Interviewer: The target is a DUF4406 domain-containing protein from Bacteroidota.

Target sequence: MKKCYIAGYIGDLPAEIYTANFEAAKQEVIALGFEPVSPLDLPHCHNRTWCDYMREDLIALLSCHSVYALRNWRKSPGATIEINLALSVGIHIIHQL

Starting minibinder sequence: QDELDRAFYPIAKKVLRKYKDKEDFRDLSEDELRKIVDDLLDGIEDFLEKRGLDIDEFEKFFR

The predicted pose of the binder on its target:
Amino acid sequence: MKKCYIAGYIGDLPAEIYTANFEAAKQEVIALGFEPVSPLDLPHCHNRTWCDYMREDLIALLSCHSVYALRNWRKSPGATIEINLALSVGIHIIHQL
Amino acid sequence: QDELDRAFYPIAKKVLRKYKDKEDFRDLSEDELRKIVDDLLDGIEDFLEKRGLDIDEFEKFFR
Repeated sequence: MKKCYIAGYIGDLPAEIYTANFEAAKQEVIALGFEPVSPLDLPHCHNRTWCDYMREDLIALLSCHSVYALRNWRKSPGATIEINLALSVGIHIIHQL
Repeated sequence: QDELDRAFYPIAKKVLRKYKDKEDFRDLSEDELRKIVDDLLDGIEDFLEKRGLDIDEFEKFFR
């Protein structure tokens, strides 16, 4: 099954909200026939820097066939980097409606 | 955000030029992927430094 990375906004949203957003996105990705890869599930070790988080996220993205861009992704510089990387390497972008 | 889009494209193009013969990054080893990502993040850090921003200060803004 092809993997699909989920790119979306976490920022200063309450944990309940961003968790719900990413969980809903996982179900949408499954319904499209792909295996979801959520940054919330990745092994982010002890919180040191934003770069440490992004490093693991971008490695995971490059291993995916496509990216599912959440409606709020433009609020997130991290998701913006992910989308631009996908465009640069030819990974297909699916936009949440 | 527009500045990030404009800055990221030149950074990515430079980094990925080393891999222009590679059409599918999904088959690269984790070590190779990590190298690519490290180079990309180095480029982003340099871009932010030129604007007087520390990437750690960037964290609270870019989660």

All structures and binding effects here are computed, and none has been tested experimentally.

Binder L16 touches target V89. Does L16V leave binding better or worse?

Designer: Neither; predicted binding is about equal, so the starting design remains our reference. Valine still reaches V89, which suggests a smaller hydrophobic side chain suffices.

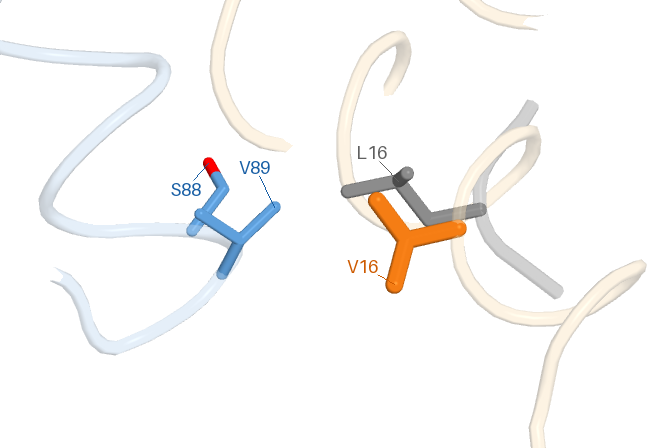
L16V beside target S88 and V89, with the old side chain gray, the new one orange and target residues blue. The close-ups each come from a single predicted structure, whose polar contacts are dashed; some don't hold up in repeat predictions, and the text doesn't count them.

Interviewer: Binder L4 has no steady contact, while F62 rests against target W50 and P77. Does L4F with F62Y improve or spoil binding?

Designer: It seems to do neither in the predictions. F4 reaches target I81, while Y62 trades target W50 for G11.

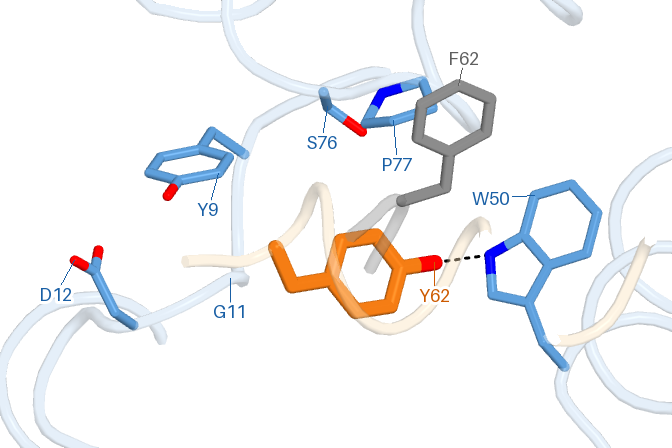
F62Y near target G11, W50 and P77, with the old binder overlaid on the new pose.

Interviewer: Binder F8 lies against target I81, N84 and L85. Predict how F8L affects complex formation.

Designer: It is predicted to be unaffected. Leucine exchanges target L85 for T80, and binder Y9 and K13 gain contacts with target S88, perhaps compensating.

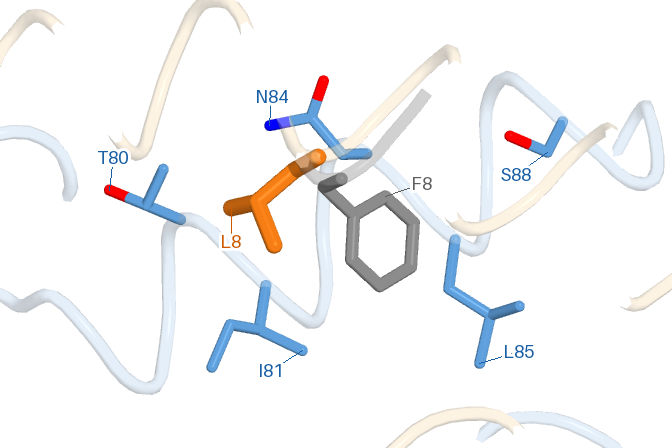
F8L among target T80, I81, N84 and L85.

Interviewer: Binder E59 touches target T49. Is the variant pairing F8L with E59D an improvement?

Designer: No, it's predicted to be on par. Leucine sits as before, and the shorter D59 only grazes target W50, so the T49 contact seems dispensable.

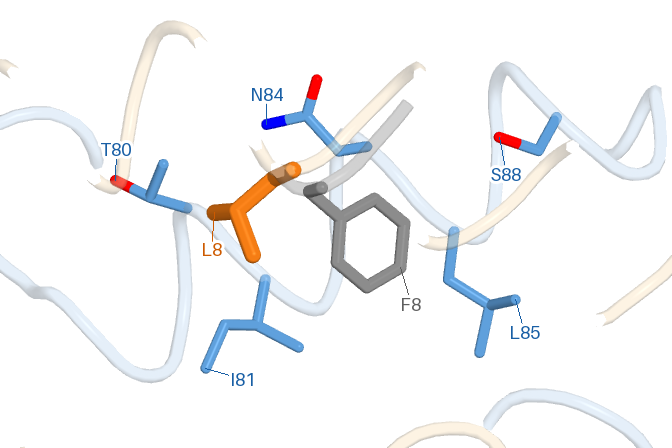
F8L in the paired variant, near target T80, I81 and N84.

Interviewer: Binder D5 skims target T80 and N84. Tell me whether D5S leaves binding better or worse.

Designer: Better, by prediction, and this becomes the reference. Serine hydrogen-bonds to target N84; its small, neutral hydroxyl probably suits that amide better than a charged carboxylate does.

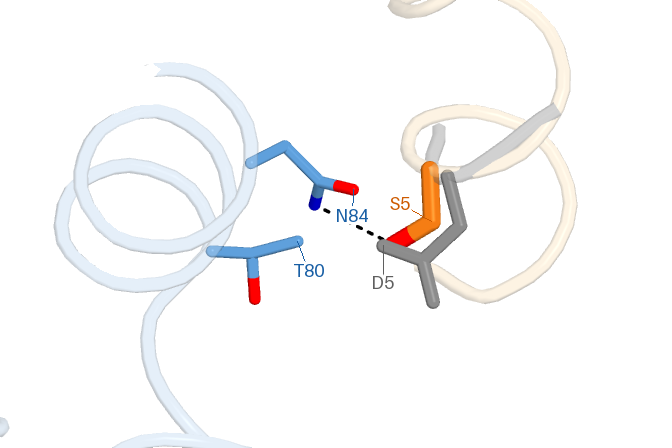
D5S beside target T80 and N84.

Interviewer: Binder F62 touches target W50 and P77, and backbone hydrogen bonds link it to target G78, and binder R63 to target I10 and G11. Does F62Y with R63Y help or hurt?

Designer: Neither, as modelled. Both tyrosines meet target Y53, possibly offsetting the loss of those backbone bonds.

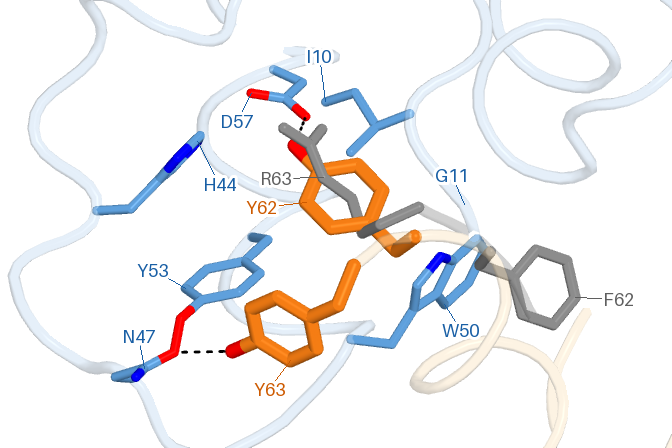
F62Y and R63Y near target W50 and Y53, with the old binder overlaid on the new pose.

Interviewer: Binder A12 just brushes target S88, and E32 has no steady partner. Predict the outcome of A12S with E32N.

Designer: Complex formation is predicted to be disfavoured. S12 hydrogen-bonds to target S88, N32 stays unengaged, and binder S5 loses its bond to target N84. An added hydrogen bond need not be a net gain.

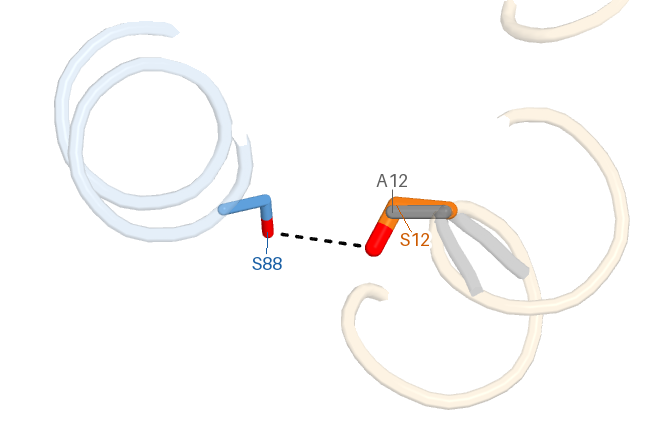
A12S beside target S88.

Interviewer: Is F8W with A12H, at the binder positions facing target I81, N84, L85 and S88, an improvement?

Designer: No, it's a predicted step backward. W8 keeps its neighbours and hydrogen-bonds to the backbone of target N84, and H12 meets target S88, but binder S5 again loses its bond. The larger rings may crowd this helix.

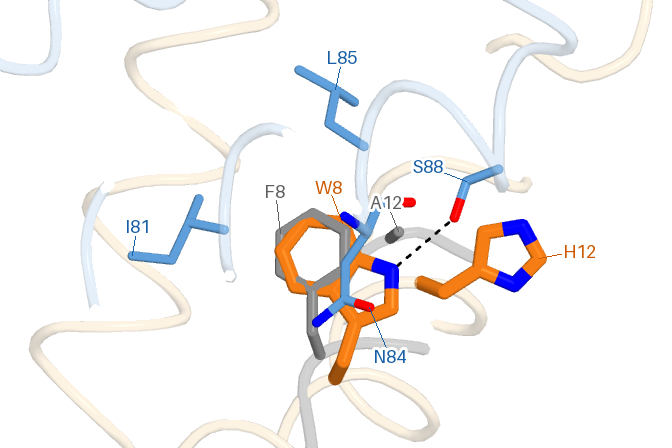
F8W and A12H against target I81, N84, L85 and S88.

Interviewer: Binder E30 has no steady contact; F62 engages target W50, P77 and G78. Does E30R with F62G leave binding better or worse?

Designer: Better in the predictions, and both substitutions carry forward. R30 touches target I59 and takes over binder R34's salt bridge to target E56. G62 hardly touches the target, but binder R63 gains a salt bridge to target E82. Charge matching, a more flexible tail or both could be responsible.

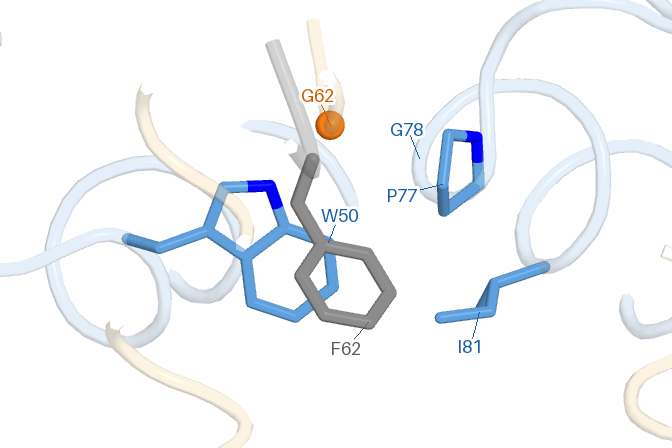
F62G near target W50, P77 and G78.

Interviewer: Binder R30 now engages target E56 and I59, while K60 has no lasting contact. Does R30K with K60A improve or spoil binding?

Designer: It is expected to do neither. K30 keeps only I59, and A60 meets target Y53. Binder R34 resumes the bridge to E56, which may cover the loss.

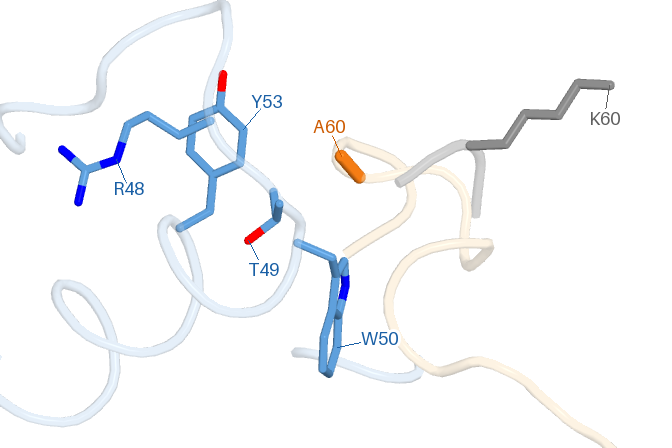
K60A near target W50 and Y53, with the old binder overlaid on the new pose.

Interviewer: Neither binder F47 nor K50 steadily touches the target. Predict the outcome of F47W with K50T.

Designer: Complex formation is predicted to be favoured, making this the reference. Neither new residue makes steady contact, so the contacts don't explain the gain.

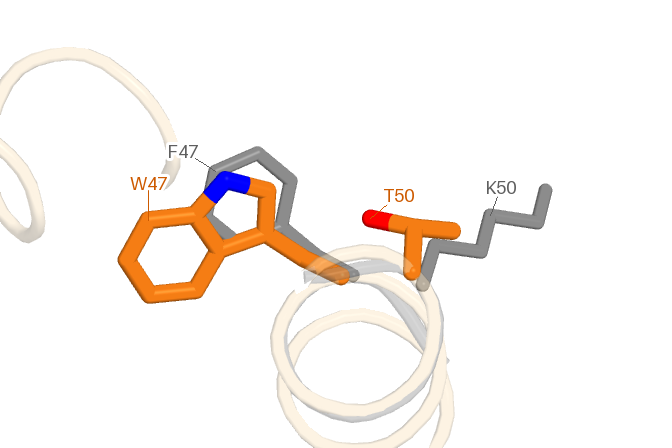
F47W and K50T, with no target residue close enough to draw.

Interviewer: On this reference, binder A12 still grazes target S88 and E32 is unengaged. Is A12S with E32N an improvement here?

Designer: No, it's again a predicted step backward. S12 bonds to target S88, this time without binder S5 losing a contact, so that loss cannot be the whole explanation.

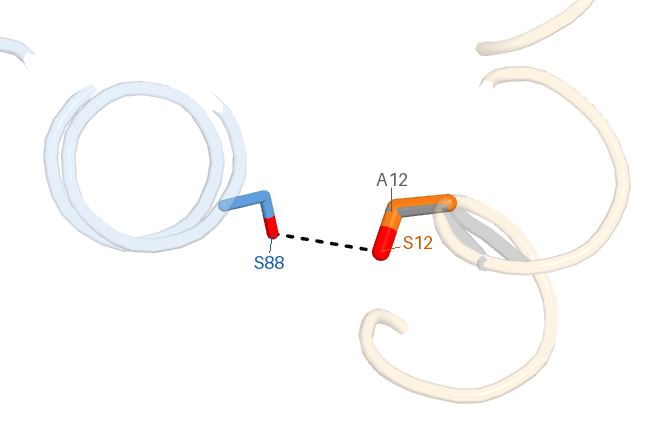
A12S and target S88.

Interviewer: Binder E45 and R51 lack steady target contacts. Does E45D with R51K leave binding better or worse?

Designer: Neither; computed binding looks about equal. Both substitutions preserve charge and stay out of contact.

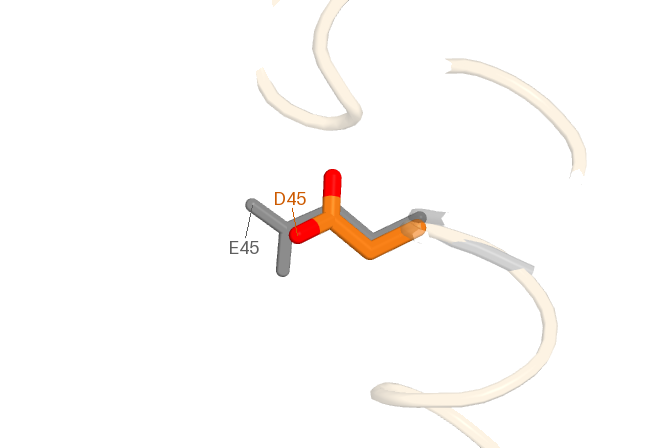
E45D, with no target residue near enough to show.

Interviewer: Binder A12 borders target S88, and L16 touches target V89. Does A12S with L16V improve or spoil binding?

Designer: It is predicted to spoil it. S12 bonds to target S88, and V16 touches S88 and V89. L16V alone is neutral in the starting design, so suspicion falls on serine, whose hydrogen bond may not repay the cost of shedding water.

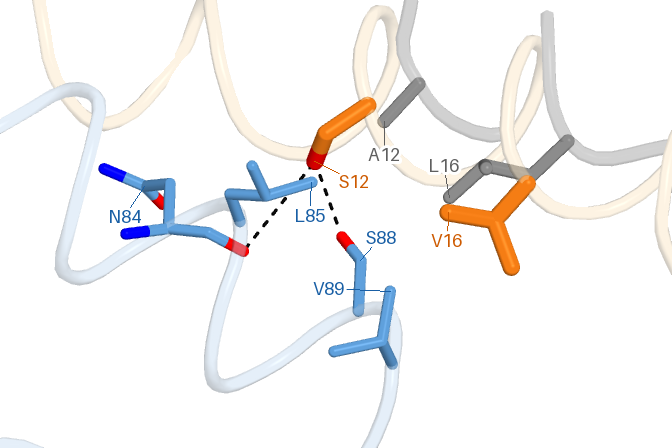
A12S and L16V near target S88 and V89.

Interviewer: Binder L4 now lies against target P77, T80 and I81, and L33 against target I59 and L62. Predict the outcome of L4A with L33A.

Designer: Complex formation is predicted to be strongly disfavoured. A4 loses contact, A33 keeps only L62, and binder F58 leaves target P77. Lost hydrophobic packing is the likely cause, though the substitutions' shares cannot be separated.

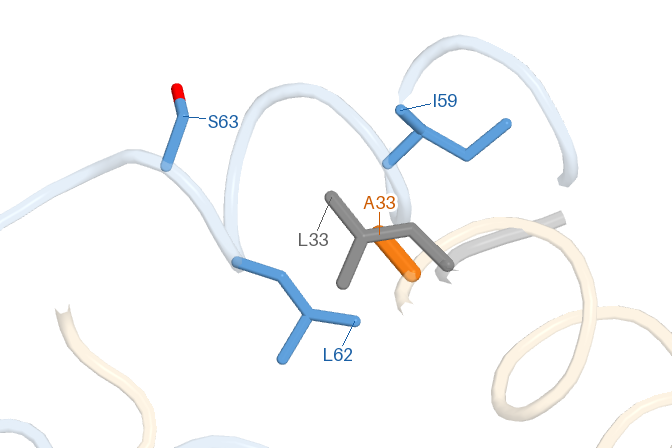
L33A beside target I59 and L62.

Interviewer: Binder I44 touches target I81. Is I44A an improvement?

Designer: No, it's on par in the predictions. A44 loses that contact, and binder L4 also disengages, while binder S5 settles against target P77 and T80, perhaps compensating.

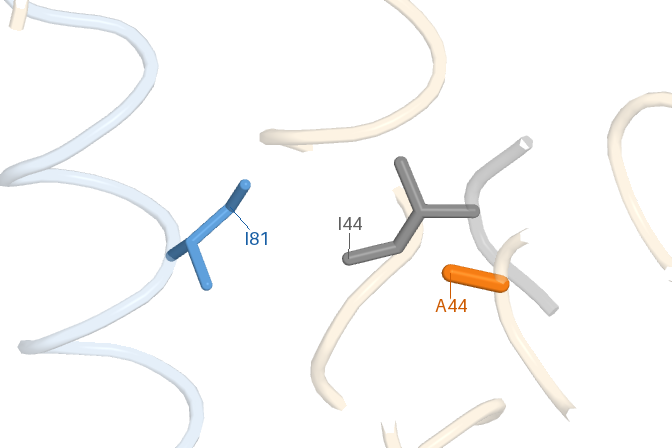
I44A near target I81.

Interviewer: Binder R30 engages target E56 and I59; D56 brushes target T49 and W50. Does R30L with D56R leave binding better or worse?

Designer: Neither; modelled binding is about equal. L30 keeps I59 without the salt bridge, R56 has no steady partner, and binder F61 gains target Y9, G11 and P77. The bridge therefore seems replaceable.

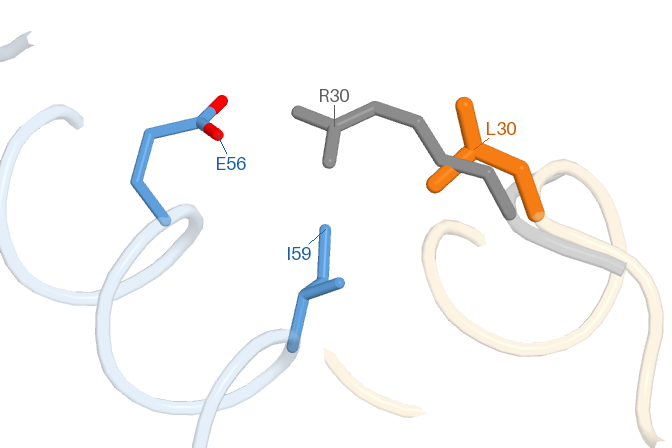
R30L beside target E56 and I59.

Interviewer: Binder F25 touches target V89, and V37 nestles among target R55, L58 and I59. Does F25I with V37W improve or spoil binding?

Designer: It is predicted to spoil it badly. I25 keeps V89. W37 reaches target M54 and bonds to the backbone of target C51, but leaves I59, while binder L41 loses target R55 and L58. Tryptophan's bulk probably disrupts the packing, though F25I may contribute.

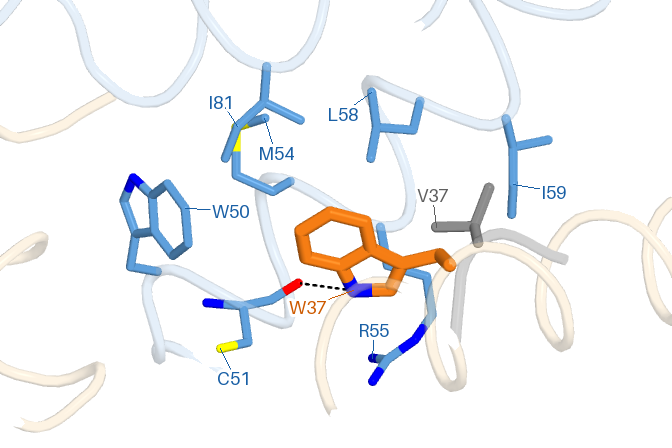
V37W among target C51, M54, R55, L58 and I59.

Interviewer: Binder Q1 touches target P77 and T80 and hydrogen-bonds to the backbone of target K75; binder D38 forms a salt bridge with target R55. Predict the outcome of Q1M with D38E.

Designer: Complex formation is predicted to be unaffected. M1 keeps the packing without the hydrogen bond, and E38 preserves the bridge, which apparently suffices.

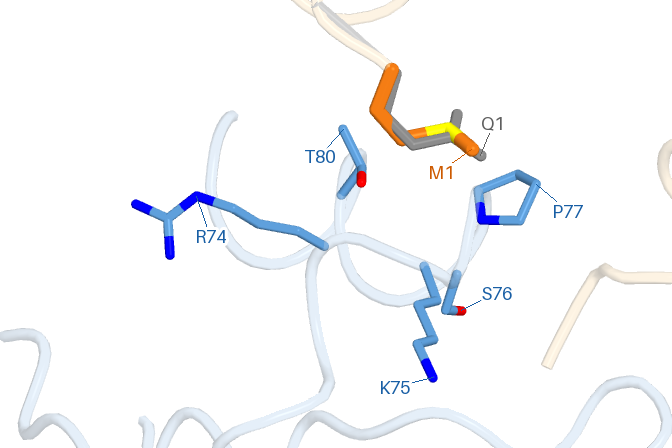
Q1M near target K75, P77 and T80.

Interviewer: Which design is best overall?

Designer: The one carrying D5S, E30R, F47W, K50T and F62G. It is predicted to bind far better than the start, with a confidently modelled interface.

Its sequence: QDELSRAFYPIAKKVLRKYKDKEDFRDLSRDELRKIVDDLLDGIEDWLETRGLDIDEFEKFGR

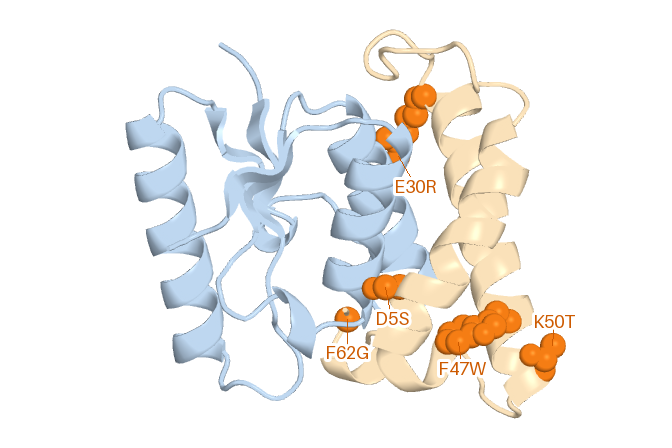
The final complex, with the target pale blue, the binder pale orange and side chains that differ from the start as orange spheres.

Interviewer: What does this target want from a binder?

Designer: The predictions favour well-fitted hydrophobic side chains along two target helices. Binder L33, V37 and L41 cover the face containing target L58, I59 and L62. Binder L4, F8, L16, F25 and L40 follow the stretch from target P77 to V89, and binder I55 and F58 cover target W50.

Around that core, they favour serine at binder position 5 for target N84, and alanine at 12. Either acid at 38 pairs with target R55. Arginine at 30 with glycine at 62 is favoured, with binder R63 reaching target D57 and E82, although variants with lysine or leucine at 30 keep pace. Binder W47 with T50 helps for reasons the contacts don't reveal.

The predictions argue against serine at 12, enlarging 8 and 12 together, trimming both L4 and L33 to alanine, and combining tryptophan at 37 with isoleucine at 25. Several of those variants gain a hydrogen bond yet fare worse, so preserving the fit appears to matter more.